Researcher: The target is a VOC domain-containing protein from Mycobacteriaceae. The site is a largely hydrophobic patch of strands and an adjoining loop.

Target sequence: MAIELLAPNVEIGLVTTNLKPMVEFYENFLGLPFQGDLDFPGGTMRRYGLGSNVLKLVTLDEPPAAGAVAGGGPAAAGIRYFTIVVANVTATAEQVKAAGYDVAQELAEFAPVPGMGWMFVADPDGNWVELVGPLG

Starting minibinder, 78 residues: GKKLSDKEIEEIAQELLRLIDEDDADGFLEVAKNLFFEAEEDSTAEVMRRVRKRAGDAAMPFLLNFVVPQRYYHMLNQ

Backbone model:
């Protein structure tokens, strides 16, 4: 018997020791709406909306011993990326490059559906964010 | 995969358009997956080109629901 979900959504926590550049990426570059800070014993979560979902930048009073593992799925098991659907992935790719962020995988067209493309950008900690959508 | 005739391409495109009009996401995905795995890539692309052209923005949620899961299969087989 499966669990009963109250509402379809997910919240993702990214633990970081590099908050300022991560805020610049998620809030300023991606434009995710800021929803507030929530303190808890041992840290703070900075919350951003993504539709019904939430992305949280988490800072801990005692930083973890290891940093983020860069390189996406090829580099390690675990949660390695997440996907954001964008209105114009060609324009988004240009914005990524103009902002100086790391293009982890270059924009490619998904040939079976012409005009749809995908790419990966790395955030300042090296976490992969996939960007998918119309090429223009 | 199988190269489809123009008639076969048009018939599948019309079926996908009908499924969009009926808001039948599961039906659309089933037909799109069968097309992707059974037909050659150029035939699949032409079907999808017609669907996107004729349905415009209404096609987008259906196409995205197909594109996101299938791109890994395509990437691994390149």
């Amino acid at each position: 018997m499966a669990i009963e979900l109250l509402a379809p959504n997910v919240e993702i926590g990214l633990v970081t020791t590099n908050l300022k550049p991560m805020v610049e990426f998620y809030e300023n570059f991606l434009g995710l709406p800021f929803q507030g800070d929530l303190d808890f014993p041992g840290g703070t979560m900075r919350r951003y909306g993504l539709g019904s979902n939430v992305l949280k930048l988490v800072t801990l009073d005692e930083p973890p011993a290891a940093g983020a593992v860069a390189g996406g799925g090829p580099a390690a098991a675990g949660i390695r990326y997440f996907t954001i659907v964008v209105a114009n992935v060609t324009a988004t790719a240009e914005q990524v490059k103009a902002a100086g962020y790391d293009v982890a995988q270059e924009l490619a067209e998904f040939a079976p559906v012409p005009g749809m493309g995908w790419m990966f950008v790395a955030d300042p900690d090296g976490n992969w964010v996939e960007l998918v959508g119309p090429l223009g | 995969g199988k190269k489809l005739s123009d008639k076969e391409i048009e018939e599948i495109a019309q079926e996908l358009l009908r499924l969009i009009d009926e808001d039948d996401a599961d039906g659309f995905l089933e037909v799109a997956k069968n097309l992707f795995f059974e037909a050659e890539e150029d035939s699949t692309a032409e079907v999808m080109r017609r669907v996107r052209k004729r349905a415009g923005d209404a096609a987008m949620p259906f196409l995205l629901n197909f594109v996101v899961p299938q791109r890994y299969y395509h990437m691994l087989n390149q």

How do the two meet?

Modeller: Every structure and outcome here is computed, and none has been confirmed by experiment. Binder helices 2, 3 and 4 gather around the target loop from Phe110 to Gly115. Helix 4 also lies across the target's strands, reaching Tyr81, Val85, Met116, Trp118, Glu130, Val132 and Pro134. Each trial is compared with the parent sequence, meaning the best design so far.

Researcher: Can R71H, in helix 4, be regarded as beneficial for engaging the target?

Modeller: No, it is predicted to be inconsequential, so the parent sequence stands. Arg71 lies against target Phe110 and Trp118 and forms a salt bridge with Glu130. Histidine keeps these neighbours and hydrogen-bonds to Glu130, while binder His74 loses target Pro112. A hydrogen bond appears to be an adequate substitute for the charge pair.

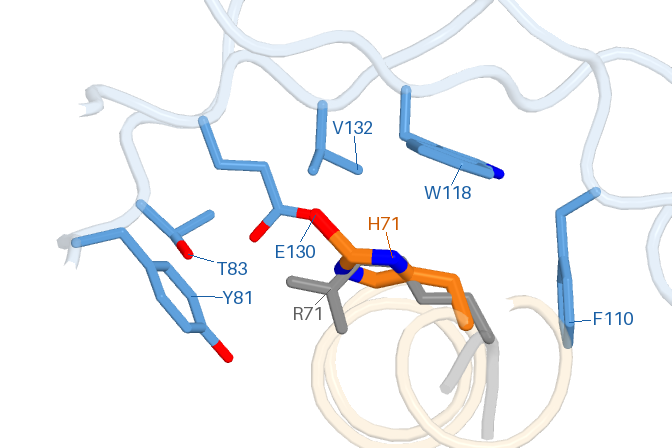
R71H, with the old side chain gray, the new one orange, and target residues including Phe110, Trp118 and Glu130 blue. Only one of the repeated predictions is pictured each time, with dashes for its possible hydrogen bonds; the text counts only contacts that most of the models share.

Researcher: What verdict would you give R52M, in helix 3?

Modeller: Neutral; predicted binding is flat, and Arg52 stays. Arginine hydrogen-bonds to the backbone of target Pro114 and Gly115. Methionine cannot donate those bonds and only grazes Val113 and Pro114, which suggests that they contribute little.

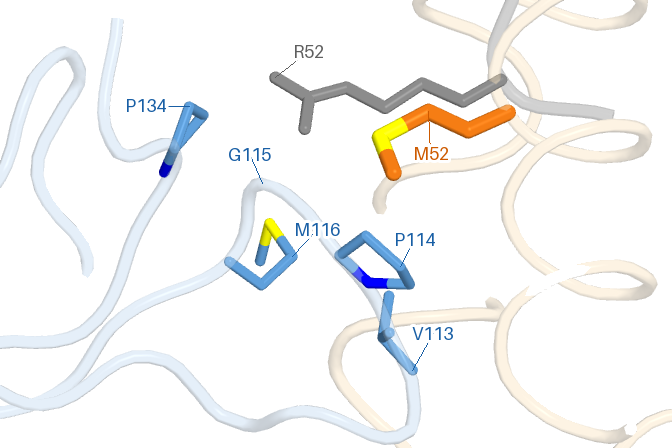
R52M beside target Val113, Pro114 and Gly115.

Researcher: Does M75W, in helix 4, make this a better binder?

Modeller: No, it is modelled as about the same and is not kept. Like methionine, tryptophan rests on target Trp118. It also hydrogen-bonds to target Gln105, but neither that bond nor the larger surface brings an evident benefit.

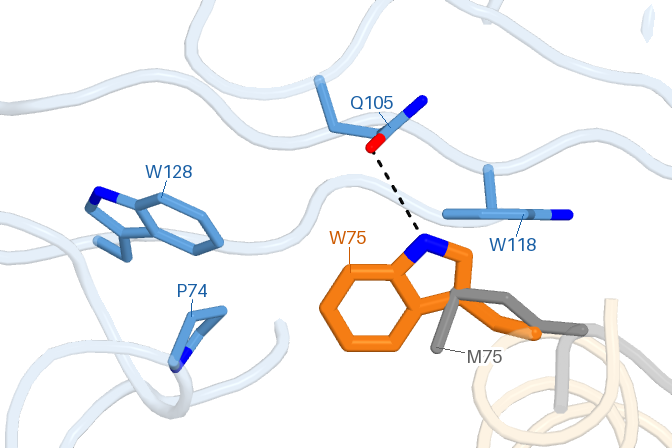
M75W near target Gln105 and Trp118.

Researcher: What would you expect M48V, in helix 3, to do to binding strength?

Modeller: Probably weaken it greatly, so Met48 remains. Methionine sits against target Pro112 and Val113, and with valine the binder cannot be placed reliably. A short, branched side chain may fail to reach the loop, and valine is also less suited to a helix.

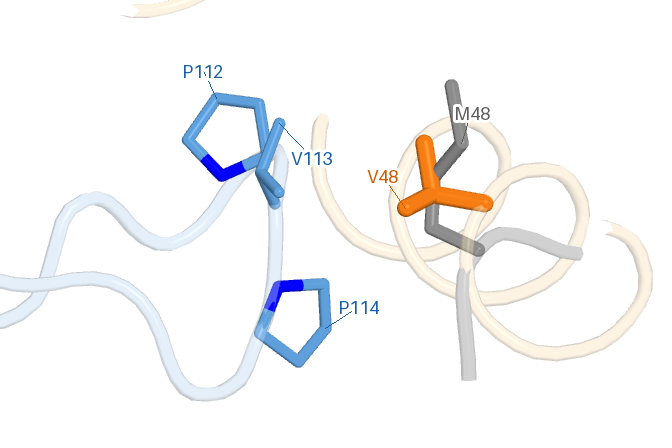
M48V beside target Pro112, Val113 and Pro114.

Researcher: Would F36V, in helix 2, make the binder better?

Modeller: Probably not; the prediction looks worse, and Phe36 stays. Its ring covers target Phe110 and Pro112, whereas valine only brushes Pro112. The binder shifts: its Tyr73 meets target Trp118, but its Glu41 loses Pro112 and its His74 loses both Phe110 and Pro112. The ring seems to help seat the binder on the loop.

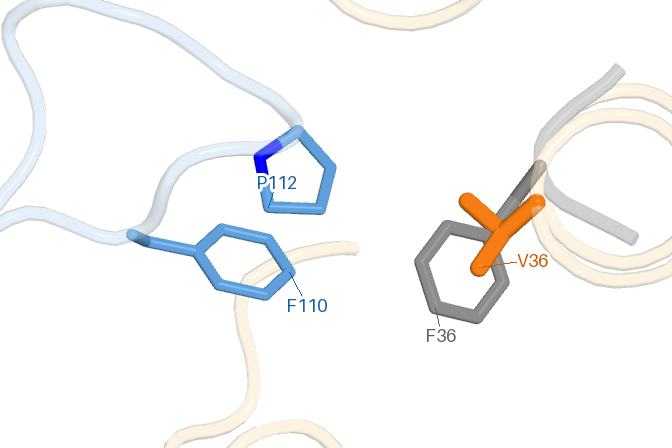
F36V beside target Phe110 and Pro112.

Researcher: Do A45S in helix 3 and L63M in helix 4 together leave binding unchanged?

Modeller: No, predicted binding goes down, and both are dropped. Serine keeps alanine's contact with target Pro114 and adds a hydrogen bond to the Ala111 backbone. Methionine meets target Val113, as leucine does. These contacts do not explain the loss, and this trial alone cannot assign it to either mutation.

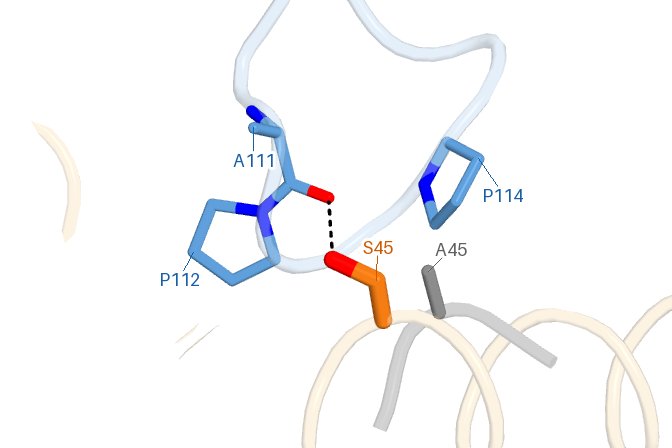
A45S near target Ala111, Pro112 and Pro114.

Researcher: Can Y72E, in helix 4, be regarded as beneficial?

Modeller: No, its computed effect is negligible, so Tyr72 stays. Tyrosine leans on target Tyr81, and glutamate hydrogen-bonds to it instead. Tyr81 offers both a ring and a hydroxyl, so one kind of interaction may compensate for the other.

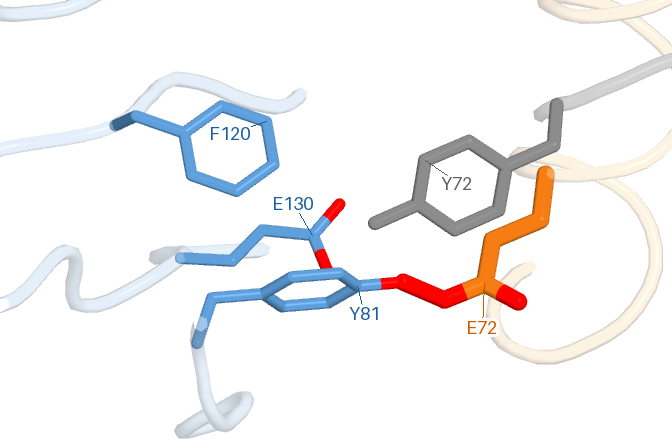
Y72E near target Tyr81, Phe120 and Glu130.

Researcher: What is your verdict on R49I, in helix 3, combined with R71N?

Modeller: Neutral; modelled binding is flat, and neither is kept. Ile49 settles against target Pro114, which arginine only skims. Asn71 gives up target Phe110 and the salt bridge, but retains Trp118 and hydrogen-bonds to Glu130. Binder Met75 also gains target Gln105 and Phe120. The gains and losses may cancel, or may all be minor.

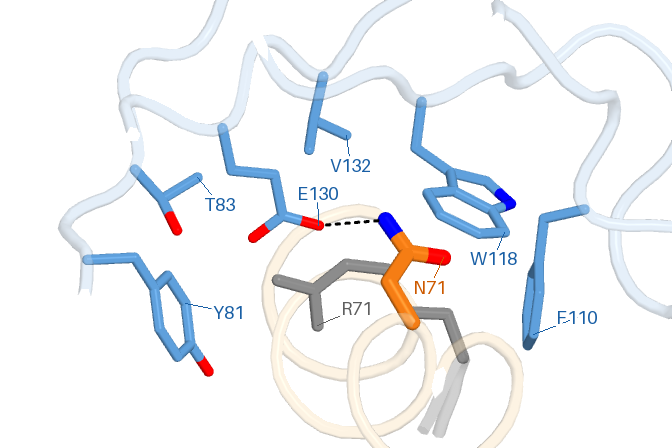
R71N near target Phe110, Trp118 and Glu130.

Researcher: Does V67Q, in helix 4, make a better binder?

Modeller: No, a far worse one is predicted, and it is discarded. Val67 nestles against target Phe110 and Val113, while the glutamine variant has no dependable bound arrangement. A longer, polar side chain probably fits poorly among hydrophobic groups that cannot satisfy its amide.

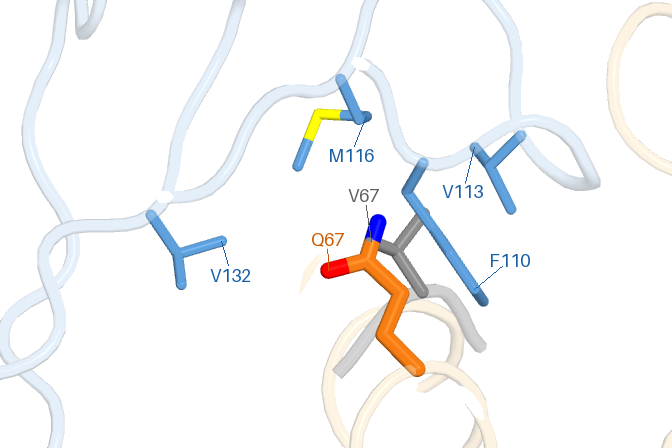
V67Q among target Phe110, Val113, Met116 and Val132.

Researcher: What, if anything, should F66L in helix 4 do to binding?

Modeller: It is expected to weaken it, so Phe66 stays. The ring presses on target Phe110 and Val113, which leucine scarcely reaches. Binder Glu41 also loses target Pro112, and binder Arg71 loses Phe110. Hydrophobicity alone seems insufficient here without the ring's size and shape.

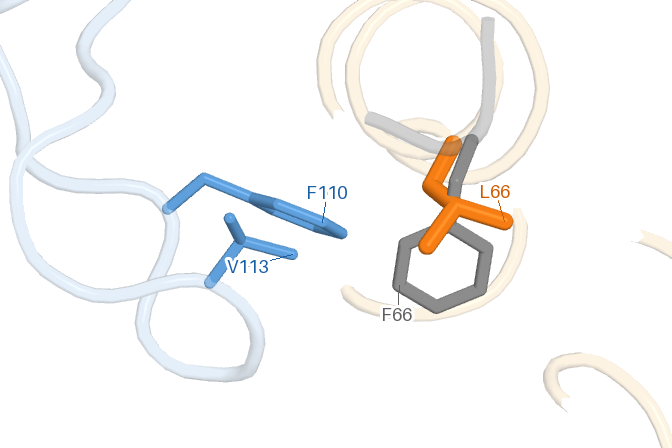
F66L beside target Phe110 and Val113.

Researcher: Would M60D with V67R, both in helix 4, improve the binder?

Modeller: Probably not; it looks far worse in the prediction, and the parent sequence stands. Met60 lies on target Met116 and Pro134, and Val67 on Phe110 and Val113. With both charged, no trustworthy placement emerges. Burying charges against nonpolar surface is a likely cause, though each mutation's share is unknown.

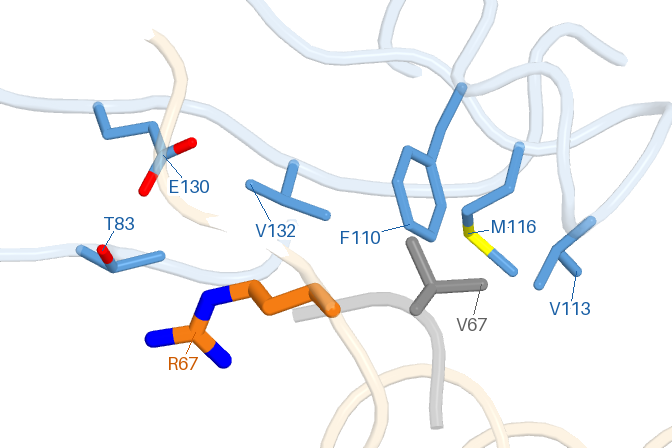
V67R near target Phe110, Val113, Met116 and Glu130.

Researcher: Does F36W with V67A leave binding unchanged?

Modeller: No, computed binding goes down, and neither is kept. Binder Phe36 and Val67 both touch target Phe110, along with Pro112 and Val113 respectively. The variant's position is too uncertain to assign contacts. Tryptophan might crowd the loop, or alanine might leave a gap.

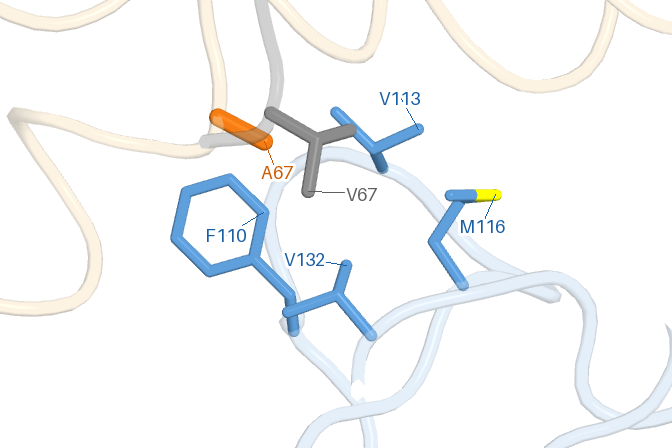
V67A among target Phe110, Val113, Met116 and Val132.

Researcher: Can Q70F with Y72F, both in helix 4, be considered beneficial?

Modeller: Yes, the pair is predicted to be beneficial, and both enter the parent sequence. Gln70 rests on target Phe110 and Tyr72 on target Tyr81, yet the phenylalanines touch those partners only lightly. Binder Arg71 gains target Phe120. Less polar side chains may suit this aromatic surface, but the contacts explain little, and neither mutation can be credited alone.

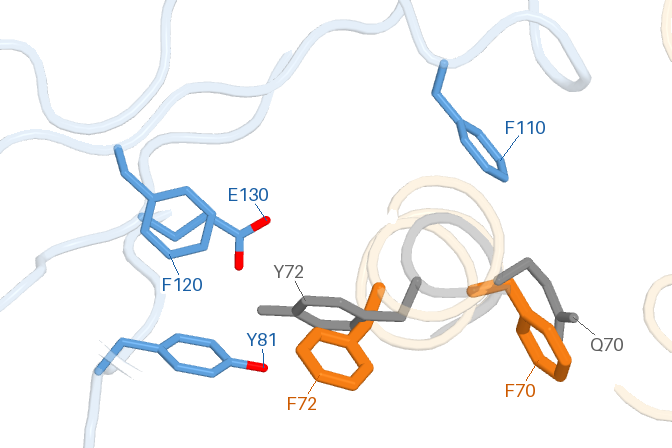
Q70F and Y72F with target Tyr81, Phe110 and Phe120.

Researcher: What verdict would you give H74Y, also in helix 4?

Modeller: Favourable; predicted binding goes up, and Tyr74 is carried forward. Histidine contacts target Phe110 and Pro112. Tyrosine keeps both and extends to Trp118, so its larger ring plausibly fills the space beside the loop better.

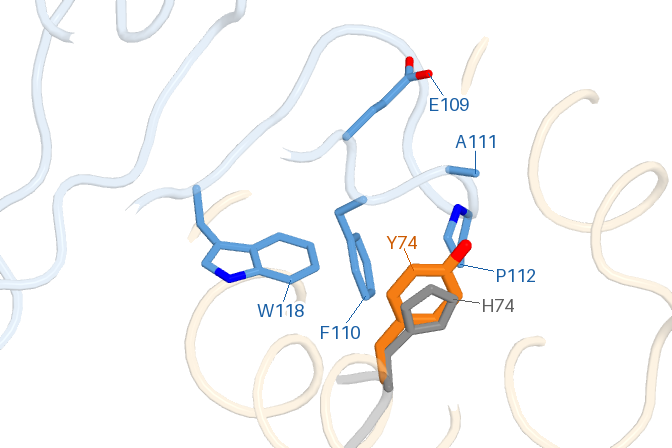
H74Y near target Phe110, Pro112 and Trp118.

Researcher: Does P69S, within helix 4, make this a better binder?

Modeller: Yes, as modelled it does, and Ser69 joins the parent sequence. Neither proline nor serine touches the target consistently. Elsewhere, binder Phe66, Phe70 and Phe72 gain packing against target Pro112, Phe110 and Phe120 respectively, while binder Tyr74 loses Trp118. Proline interrupts a helix's backbone hydrogen bonding, so replacing it may let the neighbouring rings settle better.

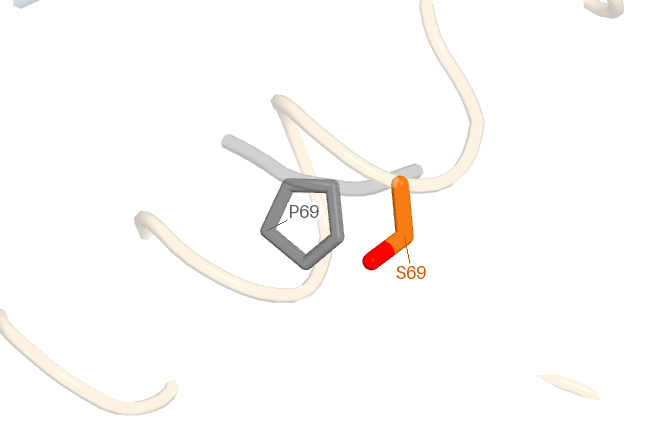
P69S, with no target residue close enough to be drawn.

Researcher: What would you expect from L64N with F66N, both in helix 4?

Modeller: Much weaker predicted binding, so both are dropped. Leu64 covers target Val85 and Met116, and Phe66 now spans Phe110, Pro112 and Val113. The variant cannot be positioned with confidence. Two small amides probably remove hydrophobic packing from both strands and loop, although their separate effects are unresolved.

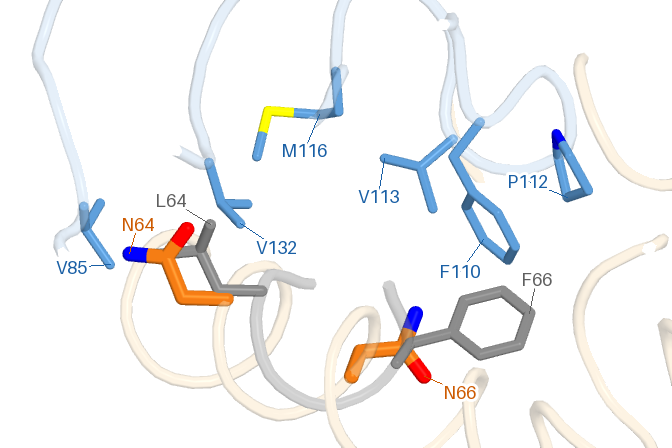
L64N and F66N laid onto the earlier design's pose, near target Val85, Phe110, Pro112, Val113 and Met116.

Researcher: Would F66L together with nearby V68A make the binder better?

Modeller: Probably not; it is modelled as worse, and the parent sequence stands. Of the ring's target partners, Leu66 keeps only Val113, and Ala68 loses valine's hold on target Val132. Binder Val67 trades Val113 for Val132, and binder Met75 loses target Gln105. F66L is unfavourable alone in the earlier trial, so the cost of V68A remains unclear.

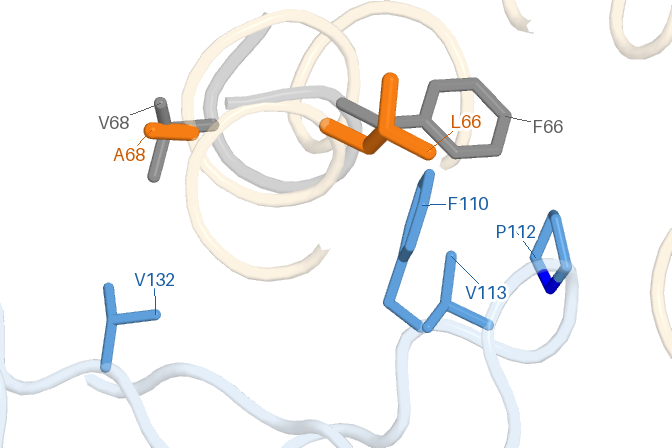
F66L and V68A with target Phe110, Pro112, Val113 and Val132.

Researcher: Does R52K with R71S leave binding unchanged?

Modeller: Yes, predicted binding is essentially unchanged, and both arginines stay. Lys52 loses the hydrogen bond to the target's Pro114 backbone. Ser71 gives up the salt bridge and a hydrogen bond to target Tyr81, but still touches Trp118 and hydrogen-bonds to Glu130. Binder Glu41 gains target Ala111, binder Val67 gains Val132, and binder Phe72 swaps target Phe120 for target Gly73. Again, neither arginine appears essential.

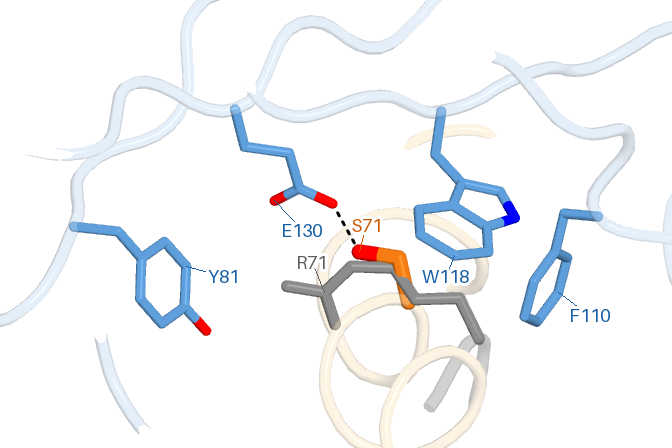
R71S near target Tyr81, Phe110, Trp118 and Glu130.

Researcher: Can A45S on its own be regarded as beneficial?

Modeller: No, it is computed to be inconsequential, so Ala45 stays. Serine again keeps target Pro114 and adds a hydrogen bond to the Ala111 backbone, perhaps merely replacing one to water. This points toward L63M as the cause of the earlier pair's loss, although the parent sequence has since changed.

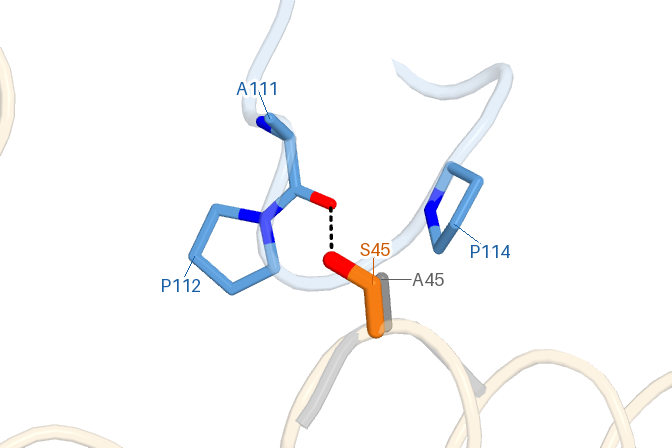
A45S beside target Ala111, Pro112 and Pro114.

Researcher: Which design is best overall?

Modeller: The one carrying P69S, Q70F, Y72F and H74Y. It is predicted to bind far better than the starting design, and its interface is modelled with confidence.

Its sequence: GKKLSDKEIEEIAQELLRLIDEDDADGFLEVAKNLFFEAEEDSTAEVMRRVRKRAGDAAMPFLLNFVVSFRFYYMLNQ

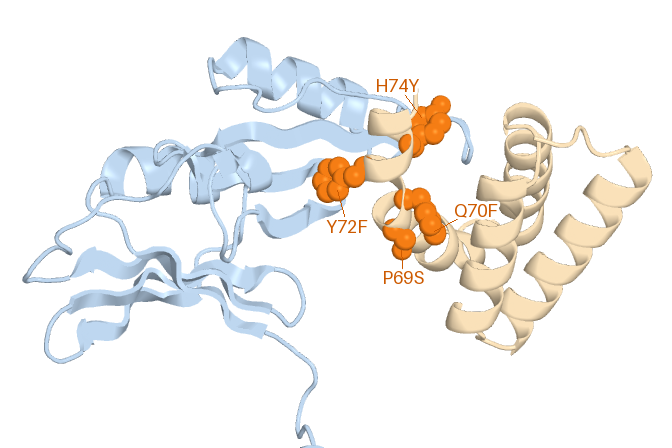
The whole final complex, with the target pale blue, the binder pale orange, and side chains that differ from the start as orange spheres.

Researcher: What does this target want from a binder?

Modeller: The predictions favour a close hydrophobic fit around target Phe110, Pro112 and Val113. On the binder, that means phenylalanine rings at positions 36 and 66, methionine's reach at 48, and a compact nonpolar valine at 67. Binder Met60, Leu64 and Val68 extend the packing over the strands and Leu63 meets the loop, though the evidence for these comes only from paired mutations.

In helix 4, the predictions also favour Phe70 and Phe72 together, tyrosine at 74, and serine over proline at 69, where a residue with no steady contact of its own seems to help its neighbours.

Polar contacts look more forgiving. Binder position 71 tolerates several side chains that touch target Trp118 and bond to Glu130, position 52 can lose its hydrogen bonds to the target backbone, and new hydrogen bonds from 45, 72 or 75 bring no predicted gain. The changes to avoid are shrinking the side chains that enclose the loop and placing amides or charges in the hydrophobic centre of the interface.